Student: The target is the bacterial addiction module toxin RelE.

Target sequence: MEVVYYFDNDLNLCPVKKYLELKDLNPDRKLRILAELDQKIEYVRQNDGRPMPPISEPLHNYSFFEIKTRKDRNIVIRVLYFRYKSQIVLLNAFEKPDNYNTTKEKKIIEKYYNLTNQYYNQFKLSPKNYEKYQ

Starting nanobody, numbered sequentially along the chain: EVQLVESGGGLVQPGRSLTLSCAASGFTFSRSLMGWYRQAPGKQRELVAAIYGILTYYADSVKGRFTISRDNAKNSIYLQMNSLRPEDTALYYCALILPPPSGSDYDDQAYWGQGTQVTVSS

Folding the sequences together gives this model.
């Protein structure tokens, strides 16, 4: 089973690949996060792309799944993916704080999930729009 | 059982080179985060270099002089140390670096080898 990055033709980039540049982190912390994430992606790949709680989980209102990796004490990175034929397609990545209570914060998080759903639909319409993960 | 066996340490003059080796067993090597730590007398152990797949990290004090590499067929990692300085004198440890436990802080956990001594002196 192959792992790929969704490629957004409008932005001319892969959203997950761009996020994982992690430019705001020191290189040691970045390496540790990338290693943990790659290990989780491999577990999902070995499970035929199916969700593996607690490593990866289904999302109630969406046809894609999320992998969680801790960025720091209060922030969790979400990598959103789905299974397409013999591929695991990495759609989007973003940060989500452990605690967010304001209407503004909730709307920002909702926008990330809605954008991911847009990527999901765009990939299904044009499934050649990807780059190899490794 | 995780086993890490370092070799290649020794006494060398400043400006010379050494290659450290670490043979690993007891875990899935190809998708492991591994590294080299060092501990000089009176100092805390510090991460010198790390490798995961093709991704690498180097401490600022060794960038451009040290190179970490891996050989998946031999279940081994290496540290090529060029242009050695007296301040590189330390006990060097091979490590399998683990992610922190779920719900815990940022401190990493590791399995350690026995260490190999590198001494850089005139």
């Amino acid at each position: 089973m192959e792992v790929v990055y969704y490629f957004d033709n409008d932005l001319n980039l892969c959203p997950v690949k761009k996020y994982l540049e992690l430019k705001d982190l020191n290189p040691d912390r970045k390496l540790r996060i990338l290693a943990e994430l790659d290990q989780k992606i491999e577990y999902v790949r070995q499970n035929d792309g199916r969700p593996m709680p607690p490593i990866s989980e289904p999302l109630h209102n969406y046809s894609f799944f999320e992998i969680k990796t801790r960025k720091d004490r209060n922030i969790v990175i979400r990598v959103l993916y789905f299974r397409y034929k013999s591929q695991i397609v990495l759609l989007n990545a973003f940060e989500k704080p452990d605690n967010y209570n304001t209407t503004k914060e909730k709307k920002i998080i909702e926008k990330y999930y809605n954008l991911t759903n847009q990527y999901y639909n765009q990939f299904k319409l044009s499934p050649k729009n990807y780059e190899k993960y490794q | 059982e995780v086993q890490l066996v370092e070799s290649g340490g020794g006494l060398v003059q400043p400006g010379r080179s050494l290659t450290l080796s670490c043979a690993a067993s007891g875990f899935t090597f190809s998708r492991s985060l591994m590294g080299w730590y060092r501990q000089a007398p009176g100092k805390q152990r510090e991460l010198v270099a790390a490798i995961y797949g093709i991704l690498t990290y180097y401490a600022d004090s060794v960038k451009g002089r040290f190179t970490i590499s891996r050989d998946n067929a031999k279940n081994s990692i290496y540290l090529q140390m060029n242009s050695l300085r007296p301040e590189d004198t330390a006990l060097y440890y091979c490590a399998l670096i683990l992610p922190p436990p779920s719900g815990s802080d940022y401190d990493d956990q590791a399995y350690w080898g026995q260490g190999t001594q590198v001494t850089v002196s005139s």

All structures and binding outcomes here are computed predictions, not measurements.

The first design is p.Leu55Arg/p.Asp108Pro. In the binder's CDR2, Leu55 rests against target Leu31 and Leu34, while Asp108 in CDR3 forms a salt bridge with target Arg32. What happens?

Tutor: It is predicted to bind worse, with no reliable placement on the target, so the starting nanobody remains the working design. Putting a charge against two leucines could hurt, as could losing the salt bridge, but the effects cannot be separated.

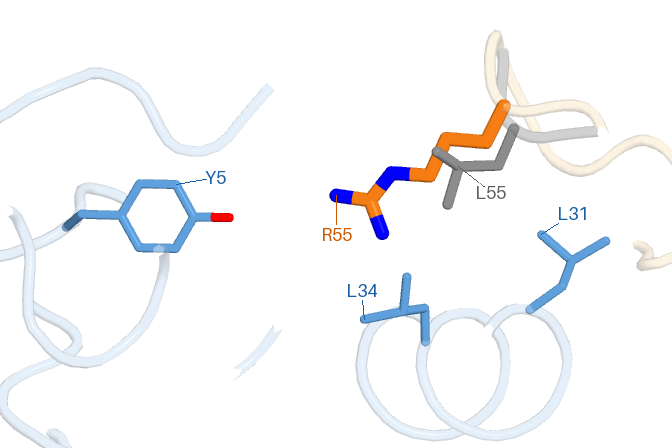
The p.Leu55Arg swap beside target Tyr5, Leu31 and Leu34, with the old side chain gray, the new one orange and target residues blue. Dashes in these pictures mark polar contacts in a single prediction; the text follows the consensus of the predictions, so the two can differ.

Student: What about p.Arg31Asn/p.Tyr57Lys? Arg31 in CDR1 makes salt bridges to target Asp38 and Glu42 and a backbone hydrogen bond to Gln39. Tyr57 in CDR2 lies against target Pro27 and Asp28.

Tutor: Predicted binding is far worse, and the new contacts are uncertain. Asparagine cannot balance the acidic pair's charge, and lysine lacks tyrosine's flat packing surface. Either may contribute.

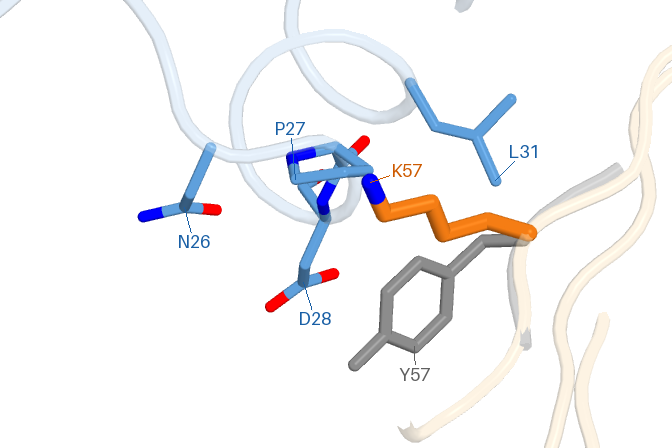
The p.Tyr57Lys swap, laid onto the earlier pose, near target Pro27, Asp28 and Leu31.

Student: And p.Arg31Tyr/p.Asp108Pro? These replace the binder's charged partners for target Asp38, Glu42 and Arg32.

Tutor: This pair is predicted to bind worse than the working design. No dependable pose emerges, but removing salt bridges at both positions is a plausible cause.

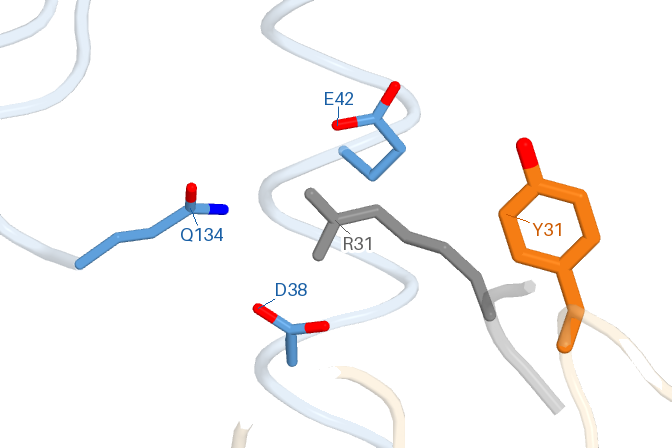
The p.Arg31Tyr swap with target Asp38, Glu42 and Gln134.

Student: Next is p.Tyr52Met/p.Tyr106Phe. Tyr52 in CDR2 covers target Ala35, Asp38 and Gln39 and hydrogen bonds to Asp38. Tyr106 in CDR3 leans on target Arg29.

Tutor: The prediction is worse binding, without a trustworthy arrangement of the chains. Methionine offers neither the ring nor the hydroxyl that meets the target helix, though the hydroxyl lost from binder position 106 might also matter.

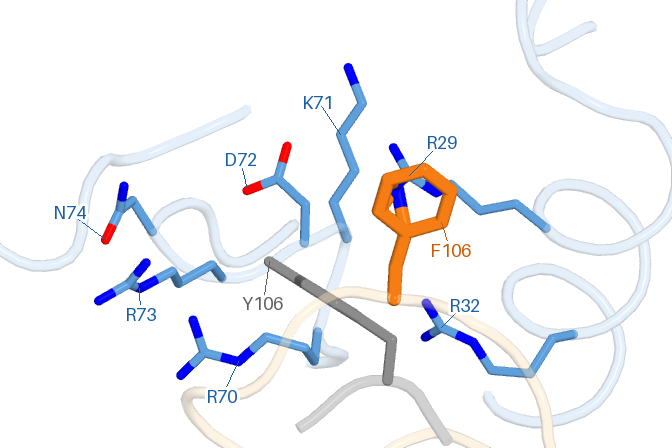
The p.Tyr106Phe swap among target Arg29, Arg32, Arg70, Asp72 and Arg73.

Student: How does p.Tyr57Phe fare, changing only the binder ring that meets target Pro27 and Asp28?

Tutor: It is predicted to bind worse, and its position is unresolved. Only a hydroxyl is removed, and that group has no identified hydrogen bond to the target, so the contacts leave this unexplained.

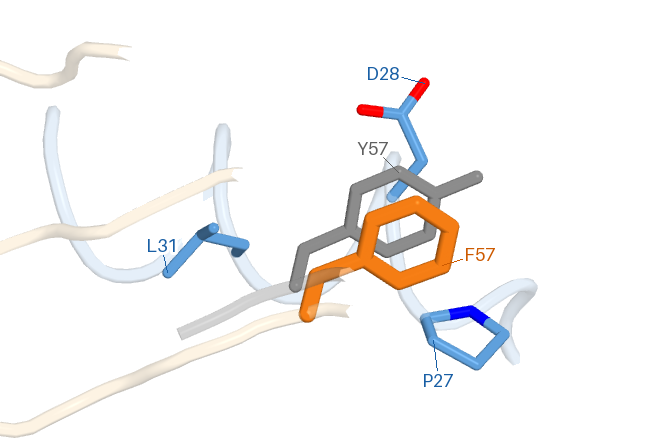
The p.Tyr57Phe swap beside target Pro27, Asp28 and Leu31.

Student: What of p.Leu55Ile, where the binder touches target Leu31 and Leu34?

Tutor: Binding is predicted to be far worse, with no credible pose to inspect. Isoleucine is similarly hydrophobic but branches closer to the backbone, which suggests that shape matters here, for packing or for the loop's conformation.

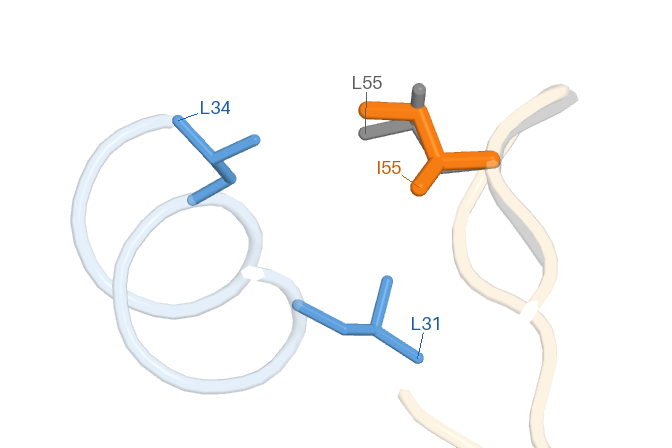
The p.Leu55Ile swap, laid onto the earlier pose, with target Leu31 and Leu34.

Student: Then p.Tyr106Asp replaces the binder ring lying against target Arg29.

Tutor: It is predicted to bind about as well, and the swap is not kept. Asp106 has no stable target contact, and binder Leu33 loses its packing against target Arg32 and Ala35. Meanwhile, binder Ser102 gains hydrogen bonds to target Glu36, so gains may offset losses.

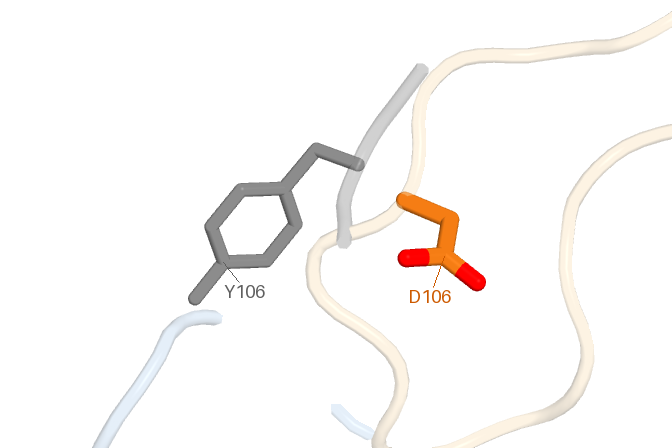
The p.Tyr106Asp swap, with the old binder laid onto the new pose and no target residue near enough to draw.

Student: What about p.Tyr52Ala, at the binder's contact with target Ala35, Asp38 and Gln39?

Tutor: Worse binding is predicted. The placement is uncertain, but a methyl group probably cannot replace the ring's packing, and it offers no hydrogen bond to target Asp38.

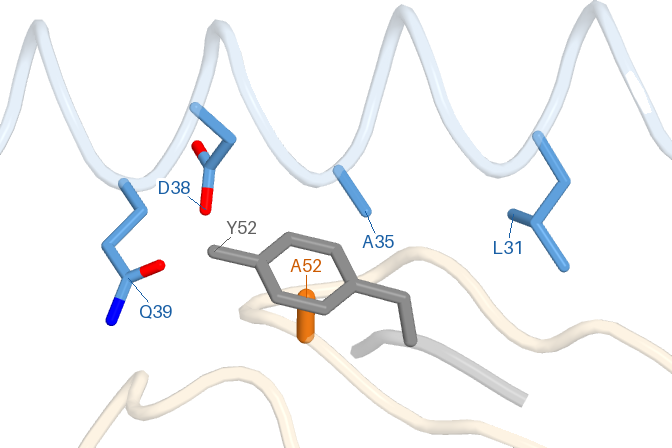
The p.Tyr52Ala swap facing target Leu31, Ala35, Asp38 and Gln39.

Student: And p.Arg31Pro/p.Pro99Tyr? Binder Arg31 pairs with target Asp38 and Glu42, and Pro99 in CDR3 sits against target Glu36.

Tutor: That design is predicted to bind far worse, and its contacts cannot be read reliably. Beyond losing the salt bridges, adding a proline to one loop and removing one from another could reshape both.

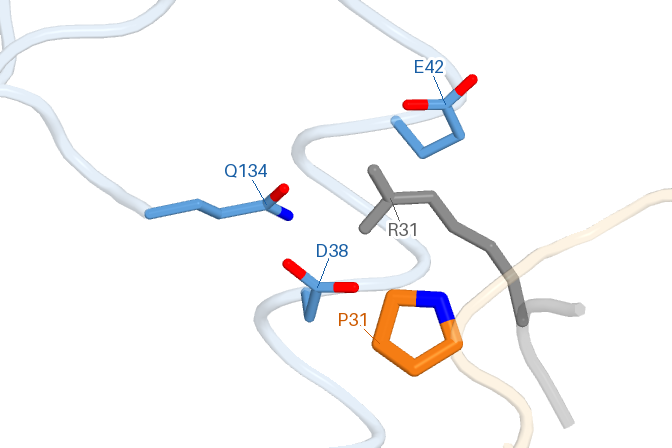
The p.Arg31Pro swap near target Asp38, Glu42 and Gln134.

Student: Next comes p.Pro100Asp/p.Ser102Asp. Neither CDR3 residue touches the target consistently in the working design.

Tutor: This is predicted to bind better and becomes the working design. Asp100 makes backbone hydrogen bonds with target Glu36 and Lys40, while Asp102 only grazes target Lys40, Pro54 and Lys68. Target Arg70 gains backbone hydrogen bonds with binder Gly103 and Ser104, plus packing from Tyr106. The swaps may together let the loop settle differently, with their negative charges suiting the nearby basic residues.

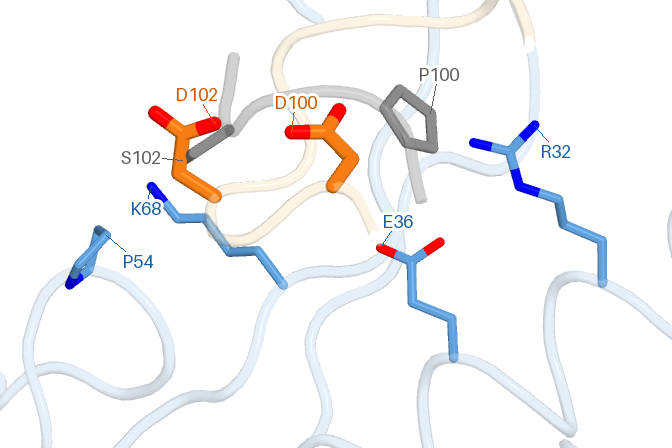
The p.Pro100Asp/p.Ser102Asp swaps, with the old binder laid onto the new pose, near target Arg32, Glu36, Pro54 and Lys68.

Student: From there, what does p.Tyr52Phe do? Binder Tyr52 still lies over target Ala35, Asp38 and Gln39, hydrogen bonding to Asp38.

Tutor: It is predicted to bind far worse, with no convincing pose. Phenylalanine keeps the ring and lacks only the hydroxyl, so that hydrogen bond is probably important. The methionine and alanine designs fit this reading too.

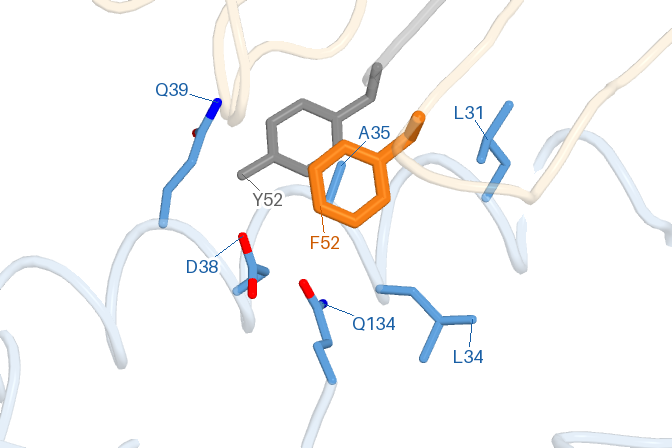
The p.Tyr52Phe swap with target Leu34, Ala35, Asp38 and Gln39.

Student: How about p.Tyr57Met, at the binder's contact with target Pro27 and Asp28?

Tutor: Predicted binding is essentially unchanged, and the working design keeps tyrosine. Met57 lies against target Asp28 and Leu31. A flexible chain may find alternative packing that rigid phenylalanine cannot, although those two swaps are made in different working designs.

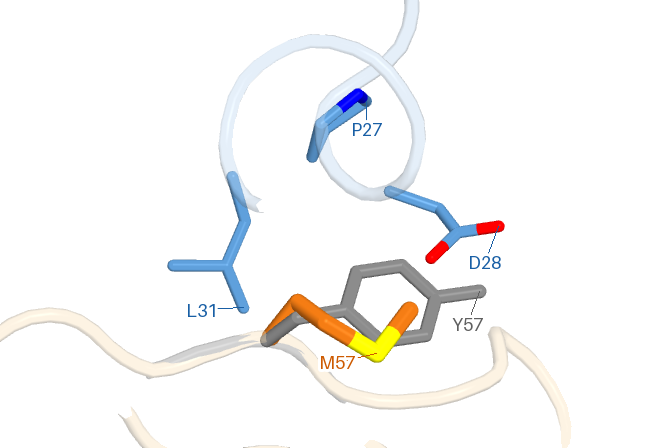
The p.Tyr57Met swap beside target Pro27, Asp28 and Leu31.

Student: What happens with p.Pro101Leu/p.Gly103Val? In CDR3, Pro101 has a backbone hydrogen bond with target Lys40, and Gly103 has one with target Arg70.

Tutor: The pair is predicted to bind better, and both swaps carry forward. Leu101 meets target Ile55. Val103 nestles against target Lys68, Thr69, Arg70 and Val76, keeping its backbone bond. Binder Pro99 also reaches target Gln39, while binder Ser104 loses its bond to Arg70. Added nonpolar packing probably helps, since even lysine and arginine offer hydrocarbon stems, but neither swap can take the credit alone.

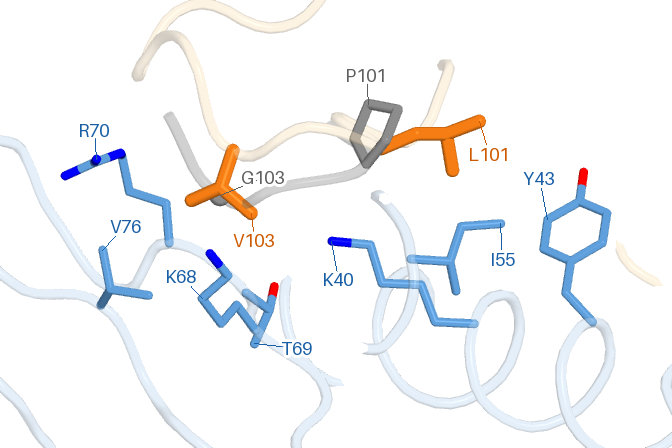
The p.Pro101Leu/p.Gly103Val swaps among target Lys40, Ile55, Lys68, Thr69, Arg70 and Val76.

Student: And p.Gly53Lys? This CDR2 glycine has no lasting contact with the target.

Tutor: Better binding is predicted, so lysine joins the working design. Lys53 forms a salt bridge with target Asp38 and a hydrogen bond with target Gln134. Binder Arg31 gives up its own bridge to Asp38, binder Val103 loses its backbone bond to target Arg70, and binder Asp108 loses packing against target Arg32 while keeping their salt bridge. The lysine's new interactions apparently outweigh these losses.

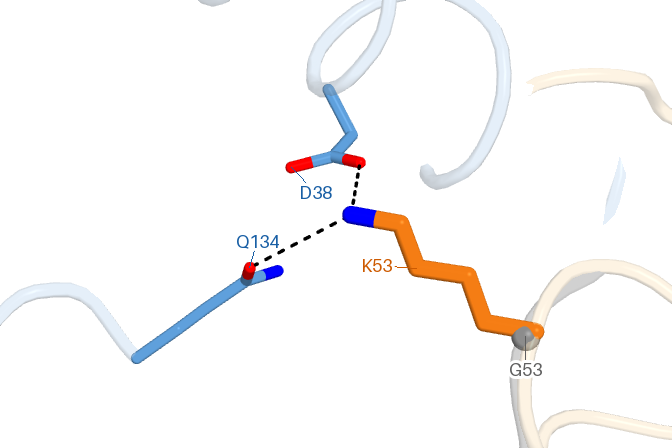
The p.Gly53Lys swap with target Asp38 and Gln134.

Student: What about p.Ile51Gln/p.Asp105Ser/p.Asp108Tyr? Ile51 in CDR2 just brushes target Leu31. In CDR3, Asp105 skims target Arg70, and Asp108 has that salt bridge to target Arg32.

Tutor: This design is predicted to bind better, and all three swaps are kept. Gln51 and Ser105 remain marginal contacts, while Tyr108 lies against target Arg32. An aromatic ring can suit arginine's flat, charged end, which may compensate for the salt bridge, but no design isolates that swap.

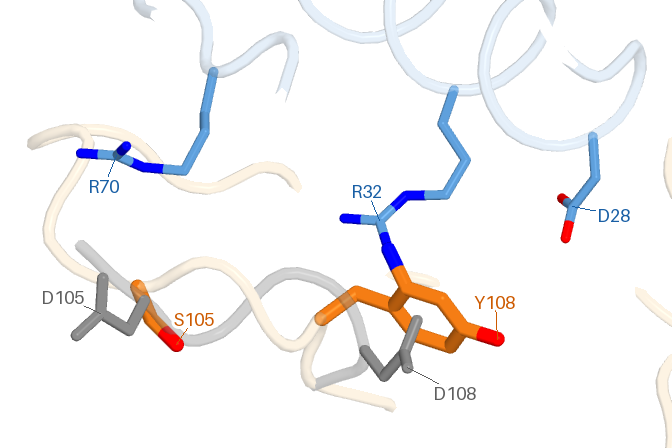
The p.Asp105Ser/p.Asp108Tyr swaps near target Asp28, Arg32 and Arg70.

Student: Which design is best overall?

Tutor: The one carrying p.Ile51Gln/p.Gly53Lys/p.Pro100Asp/p.Pro101Leu/p.Ser102Asp/p.Gly103Val/p.Asp105Ser/p.Asp108Tyr. It is predicted to bind far better than the starting nanobody, and its interface is modelled with confidence.

Final sequence: EVQLVESGGGLVQPGRSLTLSCAASGFTFSRSLMGWYRQAPGKQRELVAAQYKILTYYADSVKGRFTISRDNAKNSIYLQMNSLRPEDTALYYCALILPDLDVSSYDYQAYWGQGTQVTVSS

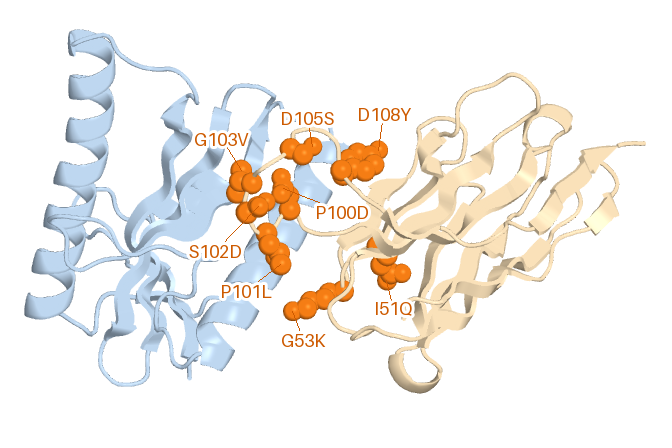
The whole final complex, with the target pale blue, the binder pale orange and side chains that differ from the start as orange spheres.

Student: So what does this target want from a binder?

Tutor: Along the target helix, the predictions favor binder Tyr52, with its hydroxyl, and a positive Lys53, both engaging target Asp38. Binder Leu33 and Leu55 cover the nonpolar patch around target Leu31, and binder Arg31 meets target Gln39 and Glu42. Binder position 57 accepts tyrosine or methionine.

In CDR3, they favor keeping Pro99, with aspartates at 100 and 102, hydrophobic Leu101 against target Ile55, and Val103 against the target's strands. Binder Tyr106 and Tyr108 lie against target arginines. The CDR3 gains come from grouped swaps, so individual preferences there are less certain.

The predictions argue most directly against removing the hydroxyl at binder position 52, or placing isoleucine at 55 or phenylalanine at 57. Replacing binder Arg31 also looks risky, though that evidence comes only from paired swaps.